Shaping a minibinder against neuroglobin

The starting design is a 64-residue minibinder that lays one face of a long helix against a largely helical surface of its target, the oxygen-binding heme protein neuroglobin. All structures and binding effects described here are computed predictions, not experimental measurements.

Starting design: MSPEQQKRLDELRVKKFLIKMDKPDIKSEAMRASEEEREKAKKEYEEKEKELEETRRQIREVLQ

Neuroglobin: MERDGLSSADQKLIRESWQKVGDSPLEHGVVLFTRLFDLDPDLLPLFKYNCKKFSTPQECLSSPEFLEHIRKVMLVIDAAVTHLENLHCLEDYLANLGRKHQAVGVKVESFQAVGDSLLYMLEKCHGPAFKMNVREAWIKLYSTVVKAMSCGWNVSRKVE

Predicted complex (target, then binder):
Amino acid sequence: MERDGLSSADQKLIRESWQKVGDSPLEHGVVLFTRLFDLDPDLLPLFKYNCKKFSTPQECLSSPEFLEHIRKVMLVIDAAVTHLENLHCLEDYLANLGRKHQAVGVKVESFQAVGDSLLYMLEKCHGPAFKMNVREAWIKLYSTVVKAMSCGWNVSRKVE
Amino acid sequence: MSPEQQKRLDELRVKKFLIKMDKPDIKSEAMRASEEEREKAKKEYEEKEKELEETRRQIREVLQ
């Protein structure tokens, strides 16, 4: 009966596994988004800058504007890791982030692909050291973050 | 650390995060417009860097 599901052991596993990623956030973020576009190709058309759409994920990943988006995504994850004991501190920010993604057309279902891509990136980073207990801890954190973002979404609350 | 000190630390770390999220990207050449717009972005970047360093200093004080 965990309130947010993160034990002290979970928190330790998350902090330890994040440290290597946080040292090189852009490189790992590129791994994440490369996987994301493979899992959910319909996300690629949502990224456009100066009215230009990208034809391939590789074109998108070469864009300075998209690389800045990656850096911002990695900062959000880093903030969640920083505040593992009290994710409440980020609730308003995450709710607003959810509203922004809904407004540009991201579907709630796309967050499953994002979560899978996050786990993929962590597994690539750590190799055999990425055990099931680390994976499960990250699933719990990610579920908590998505729940906070869904509060800003407002569509999911009315559907049972 | 006291509960008040931990609350202060959490607040400072969220502030640091928000400053980083608001810092403009002044290295994007594709986004350059007028000289005036570039200079404004550079000044905003410098202001955010000052705020970030002060926030880091305050965090160090709490952690001592």

At the center, the binder's Phe17 sits among the target's Leu75, Val76, Ala79, Leu90 and Tyr93, with binder residues Leu18, Lys20 and Met21 alongside. At one end, the binder's Asp10, Arg13 and Val14 cover the target's Thr82, His83 and Cys89. At the other, its Asp25 lies against the target's Glu68. Each trial mutates the current lead, the best binder so far, and is compared with it.

What happens on mutating Leu18 to His, at a position resting against the target's Tyr93?

Result: Predicted binding is sharply reduced, and no reliable pose emerges. The aromatic ring probably needs a nonpolar neighbor, a role the more polar histidine fills poorly.

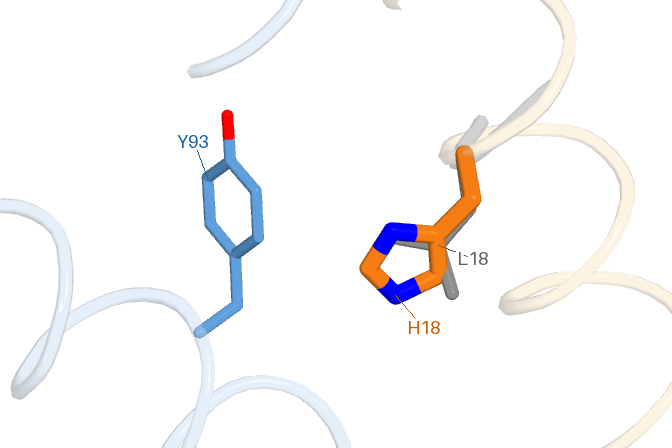
Leu18 to His is shown with the old side chain in gray, the new one in orange and the target's Tyr93 in blue. Only one of the repeated predictions is pictured each time, with dashes for its possible hydrogen bonds; the text counts only contacts that most of the models share.

The binder's Asp25 touches the target's Glu68, bringing negative charges together. How does Asp25 to Leu fare?

Result: The variant ranks far lower and cannot be placed with confidence. Any relief of repulsion seems outweighed by putting a greasy side chain in charged surroundings.

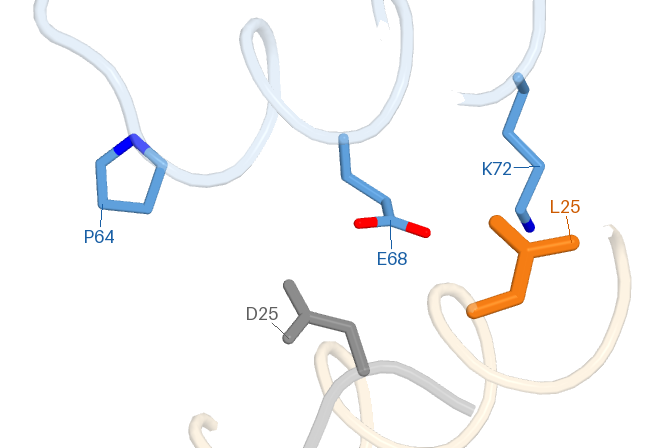
Asp25 to Leu is overlaid on the earlier pose, near the target's Pro64, Glu68 and Lys72.

What does Ala30 to Ser do, where the alanine only grazes the target's Asn50 and Glu65?

Result: Predicted binding is improved, and Ser30 is carried forward in the current lead. The serine has no consistent target partner, so its contacts do not explain the gain.

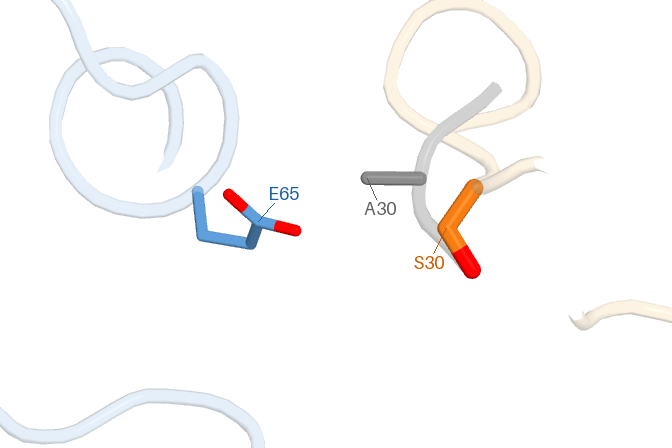
Ala30 to Ser is shown near the target's Glu65.

The binder's Ser28 rests on the target's Pro64. What follows from Ser28 to Met?

Result: The design ranks lower. Methionine meets the target's Glu65 instead, and the binder's distant Asp10 loses contact with the target's Cys89. The longer side chain may nudge the helix out of position.

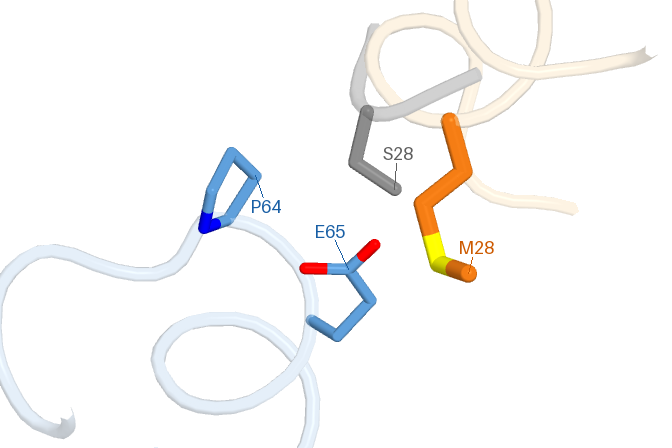
Ser28 to Met appears with the target's Pro64 and Glu65.

The binder's Met21 lies against the target's Lys72, Leu75 and Val76, with a backbone hydrogen bond to Lys72. How does Met21 to Leu compare?

Result: Predicted binding is much weaker, with no dependable pose. Both residues are hydrophobic, so leucine's forked end may fit this lead less well than flexible methionine.

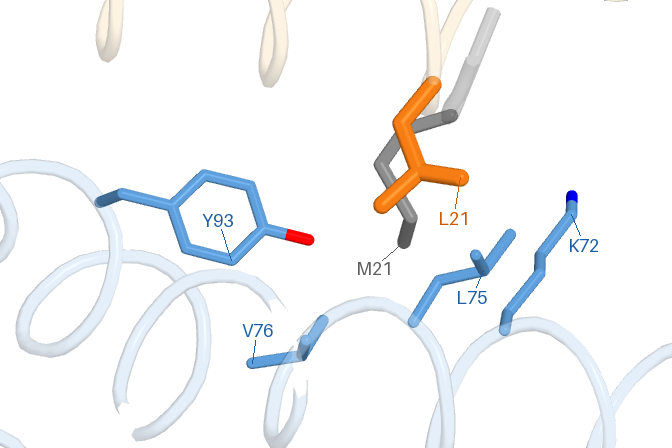
Met21 to Leu is shown among the target's Lys72, Leu75, Val76 and Tyr93.

What is the effect of Asp25 to His, replacing the acid that touches the target's Glu68?

Result: The mutation is predicted to be strongly deleterious, leaving the binder's placement uncertain. As with leucine, removing the like charge does not help, which suggests that aspartate's small size or its charge is useful here.

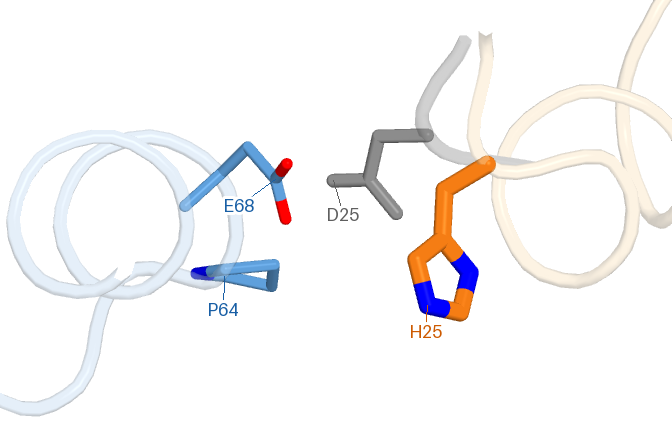
Asp25 to His appears beside the target's Pro64 and Glu68.

In the current lead, Asp10 hydrogen-bonds to the target's Asn86 and touches its Cys89. What comes of Asp10 to Glu?

Result: Predicted binding is greatly reduced, and no convincing pose is found. The charge is the same, so the extra methylene probably carries the carboxylate beyond its partner.

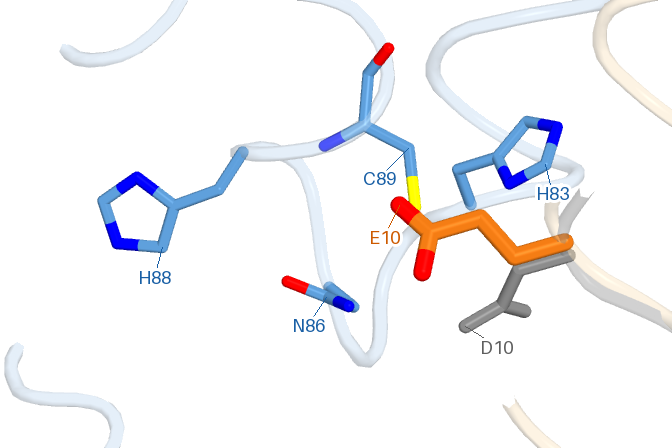
Asp10 to Glu is overlaid on the earlier pose, with the target's His83, Asn86, His88 and Cys89.

How does Phe17 to Val fare, where the ring meets the target's Leu75, Val76, Ala79, Leu90 and Tyr93?

Result: It ranks far lower, without a trustworthy pose. Valine is nonpolar but probably too short to cover the hydrophobic patch that the ring spans.

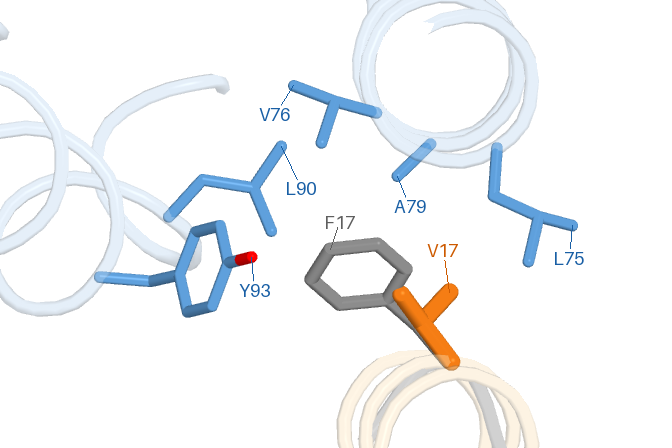
Phe17 to Val is overlaid on the earlier pose, among the target's Leu75, Val76, Ala79, Leu90 and Tyr93.

The binder's Arg32 just brushes Asn50 in a target loop. What does Arg32 to Lys do?

Result: Predicted binding is essentially unchanged, and Arg32 stays. Lysine keeps the charge but makes no lasting target contact, suggesting there is little to lose here.

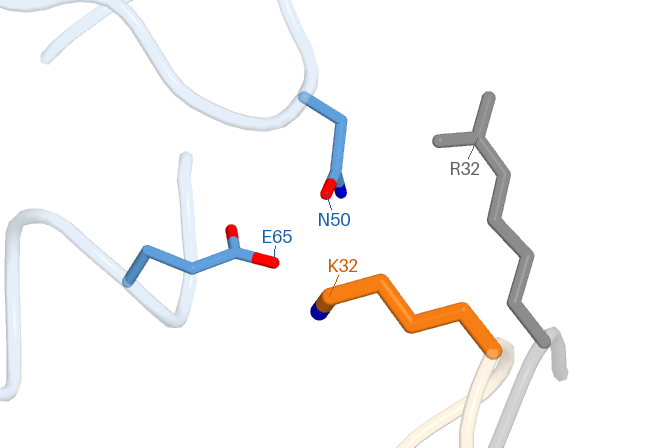
Arg32 to Lys is shown near the target's Asn50 and Glu65.

What about Arg32 to His, at the same glancing contact with the target's Asn50?

Result: This is predicted to be neutral and is not kept. Histidine settles against Asn50, but that peripheral contact appears to count for little.

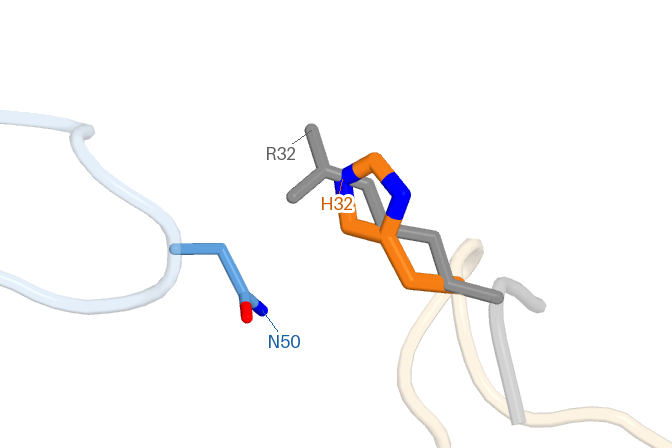
Arg32 to His appears beside the target's Asn50.

The binder's Pro24 has no consistent contact with the target. What happens with Pro24 to Ile?

Result: Predicted binding is much stronger, and Ile24 joins Ser30 in the current lead. Isoleucine nestles against the target's Glu68, Arg71, Lys72 and Leu75. The binder's Asp25 leaves Glu68 for a salt bridge with Lys72, while the binder's Lys27 now touches Glu68 and forms a salt bridge with it. The backbone hydrogen bond from the binder's Met21 is lost. Isoleucine probably buries Leu75 and the nonpolar stems of the charged side chains, and removing proline may also regularize the helix so that opposite charges line up.

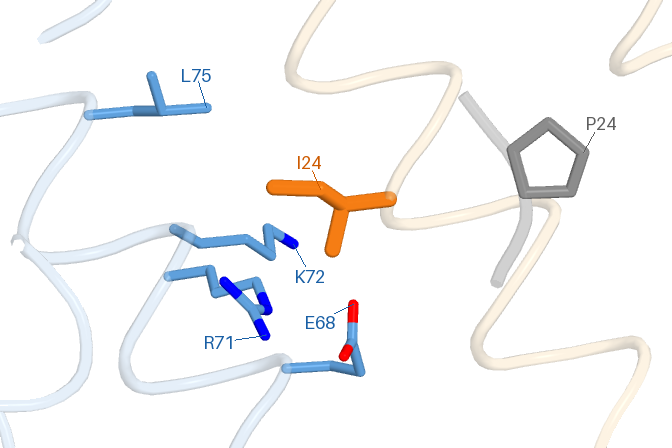
Pro24 to Ile is shown with the old binder overlaid on the new pose, against the target's Glu68, Arg71, Lys72 and Leu75.

The binder's Met21 now rests on the target's Lys72 and Leu75. How does Met21 to Ile compare?

Result: It ranks about level, so Met21 remains. Isoleucine keeps both contacts, and the binder's Lys27 is no longer close to the target's Arg71. The contrast with leucine could reflect side-chain shape or support from the binder's new Ile24, since the two mutations are made in different leads.

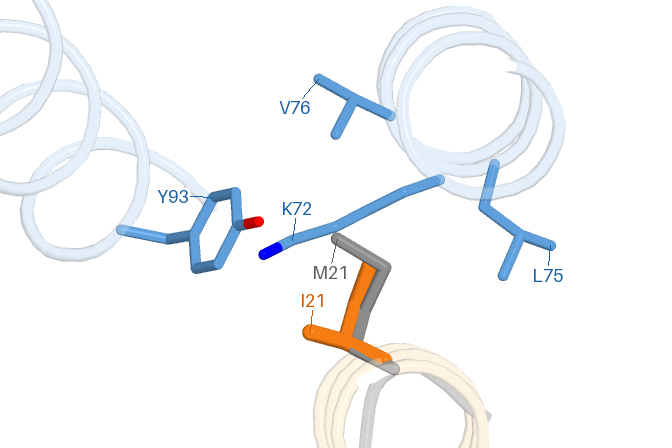
Met21 to Ile appears among the target's Lys72, Leu75, Val76 and Tyr93.

The binder's Lys27 forms a salt bridge with the target's Glu68 but also lies near its positive Arg71. What does Lys27 to Val do?

Result: Predicted binding is reduced. Valine still touches Glu68 but cannot pair with its charge, so the salt bridge seems worth more than avoiding Arg71.

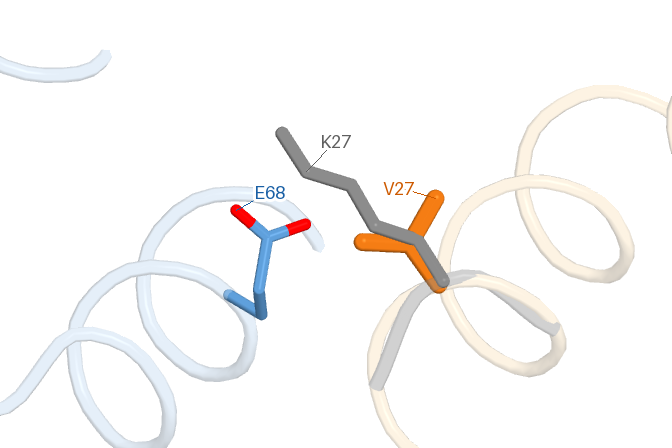
Lys27 to Val is shown beside the target's Glu68.

What follows from Asp10 to Ser, where aspartate hydrogen-bonds to the target's Asn86 and rests on its Cys89?

Result: The mutation is predicted to be deleterious. Serine loses the hydrogen bond and only skims the target's His83 and Cys89. Taken with the glutamate trial, this suggests a need for aspartate's particular reach, and perhaps its charge.

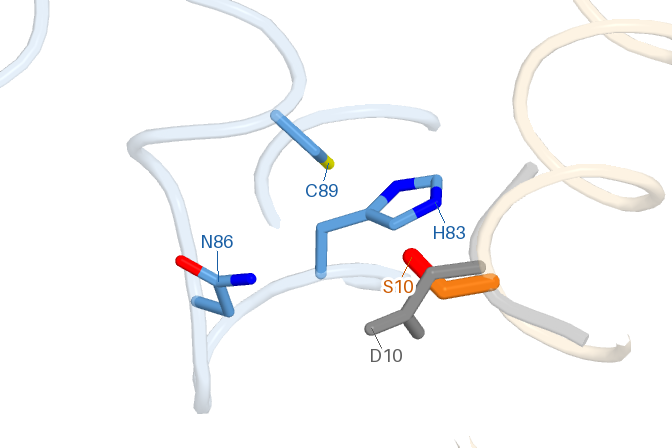
Asp10 to Ser appears with the target's His83, Asn86 and Cys89.

In this lead, Phe17 contacts the target's Leu75, Val76, Ala79 and Tyr93. What is the effect of Phe17 to Asp?

Result: Predicted binding is far weaker, and the pose shifts. Aspartate hydrogen-bonds to the target's His83, while the binder's Met21 leaves the target's Lys72 for Val76, Ala79 and Tyr93. The binder's Asp10 and Arg13 lose their respective contacts with the target's Cys89 and Thr82. The hydrophobic patch probably rejects the charge, with methionine moving into the vacancy.

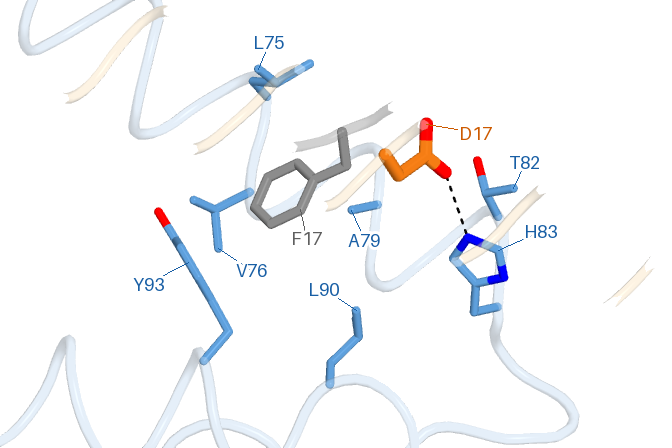
Phe17 to Asp is shown with target residues including Leu75, Val76, Ala79, His83 and Tyr93.

The binder's Met31 lies across the target's Pro64, Glu65 and Glu68. How does Met31 to Ser fare?

Result: The variant ranks lower. Serine makes no persistent target contact, and the binder's Lys27 loses its packing and salt bridge with Glu68. Methionine's long side chain likely holds this end of the interface together.

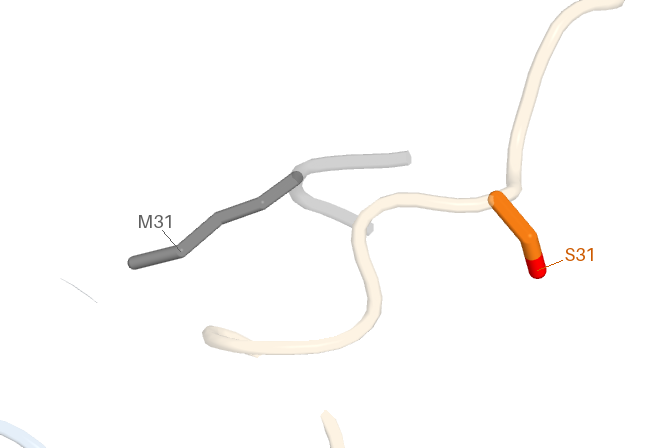
Met31 to Ser is shown with the old binder overlaid on the new pose and no target residue near enough to draw.

What comes of Lys27 to Arg, where lysine pairs with the target's Glu68 close to its Arg71?

Result: Predicted binding is about the same, and Lys27 is retained. Arginine preserves the packing, the salt bridge and the nearby like charge. Alongside the valine trial, this points to positive charge as the useful feature.

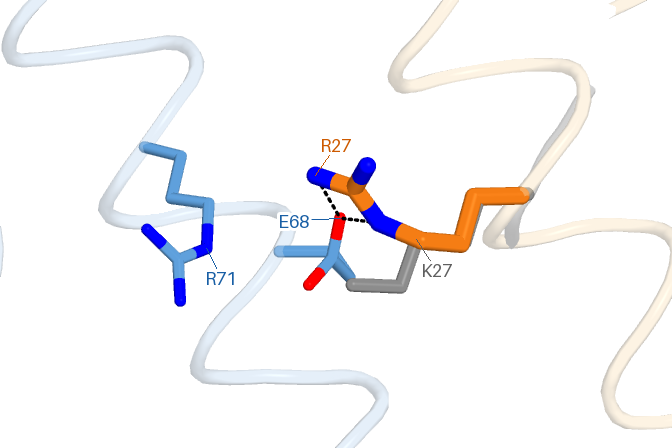
Lys27 to Arg appears with the target's Glu68 and Arg71.

The best design overall carries Ala30 to Ser and Pro24 to Ile. It ranks far higher than the start, and its interface is predicted with confidence.

Final design: MSPEQQKRLDELRVKKFLIKMDKIDIKSESMRASEEEREKAKKEYEEKEKELEETRRQIREVLQ

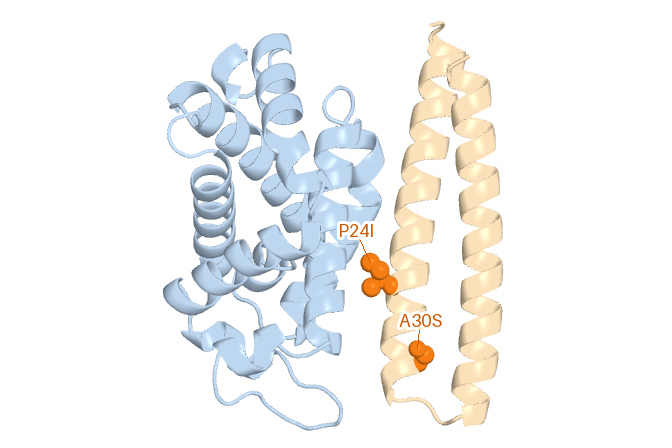
The final complex shows neuroglobin in pale blue and the binder in pale orange, with the changed side chains, Ile24 and Ser30, as orange spheres.

Against neuroglobin, the predictions favor a helix with a hydrophobic center. On the binder, that means a large nonpolar ring at position 17, leucine at 18 against the target's Tyr93, methionine at 21 (or isoleucine, with Ile24 present), and isoleucine at 24 reaching the target's Leu75 and its charged neighbors. A long side chain such as the binder's Met31 extends the interface to the target's Pro64.

Around that center, they favor well-matched polar residues: binder Asp10 for the target's Asn86, binder Asp25 for the target's Lys72, and lysine or arginine at binder position 27 for the target's Glu68. Serine is preferred to alanine at binder position 30 for unclear reasons, and position 32 tolerates both replacements tried. In the binder, the predictions argue against proline at 24, a small or acidic residue at 17, histidine at 18, methionine at 28, leucine or histidine at 25, and a longer or shorter side chain at 10. Leucine at 21 is also disfavored, at least while Pro24 is present.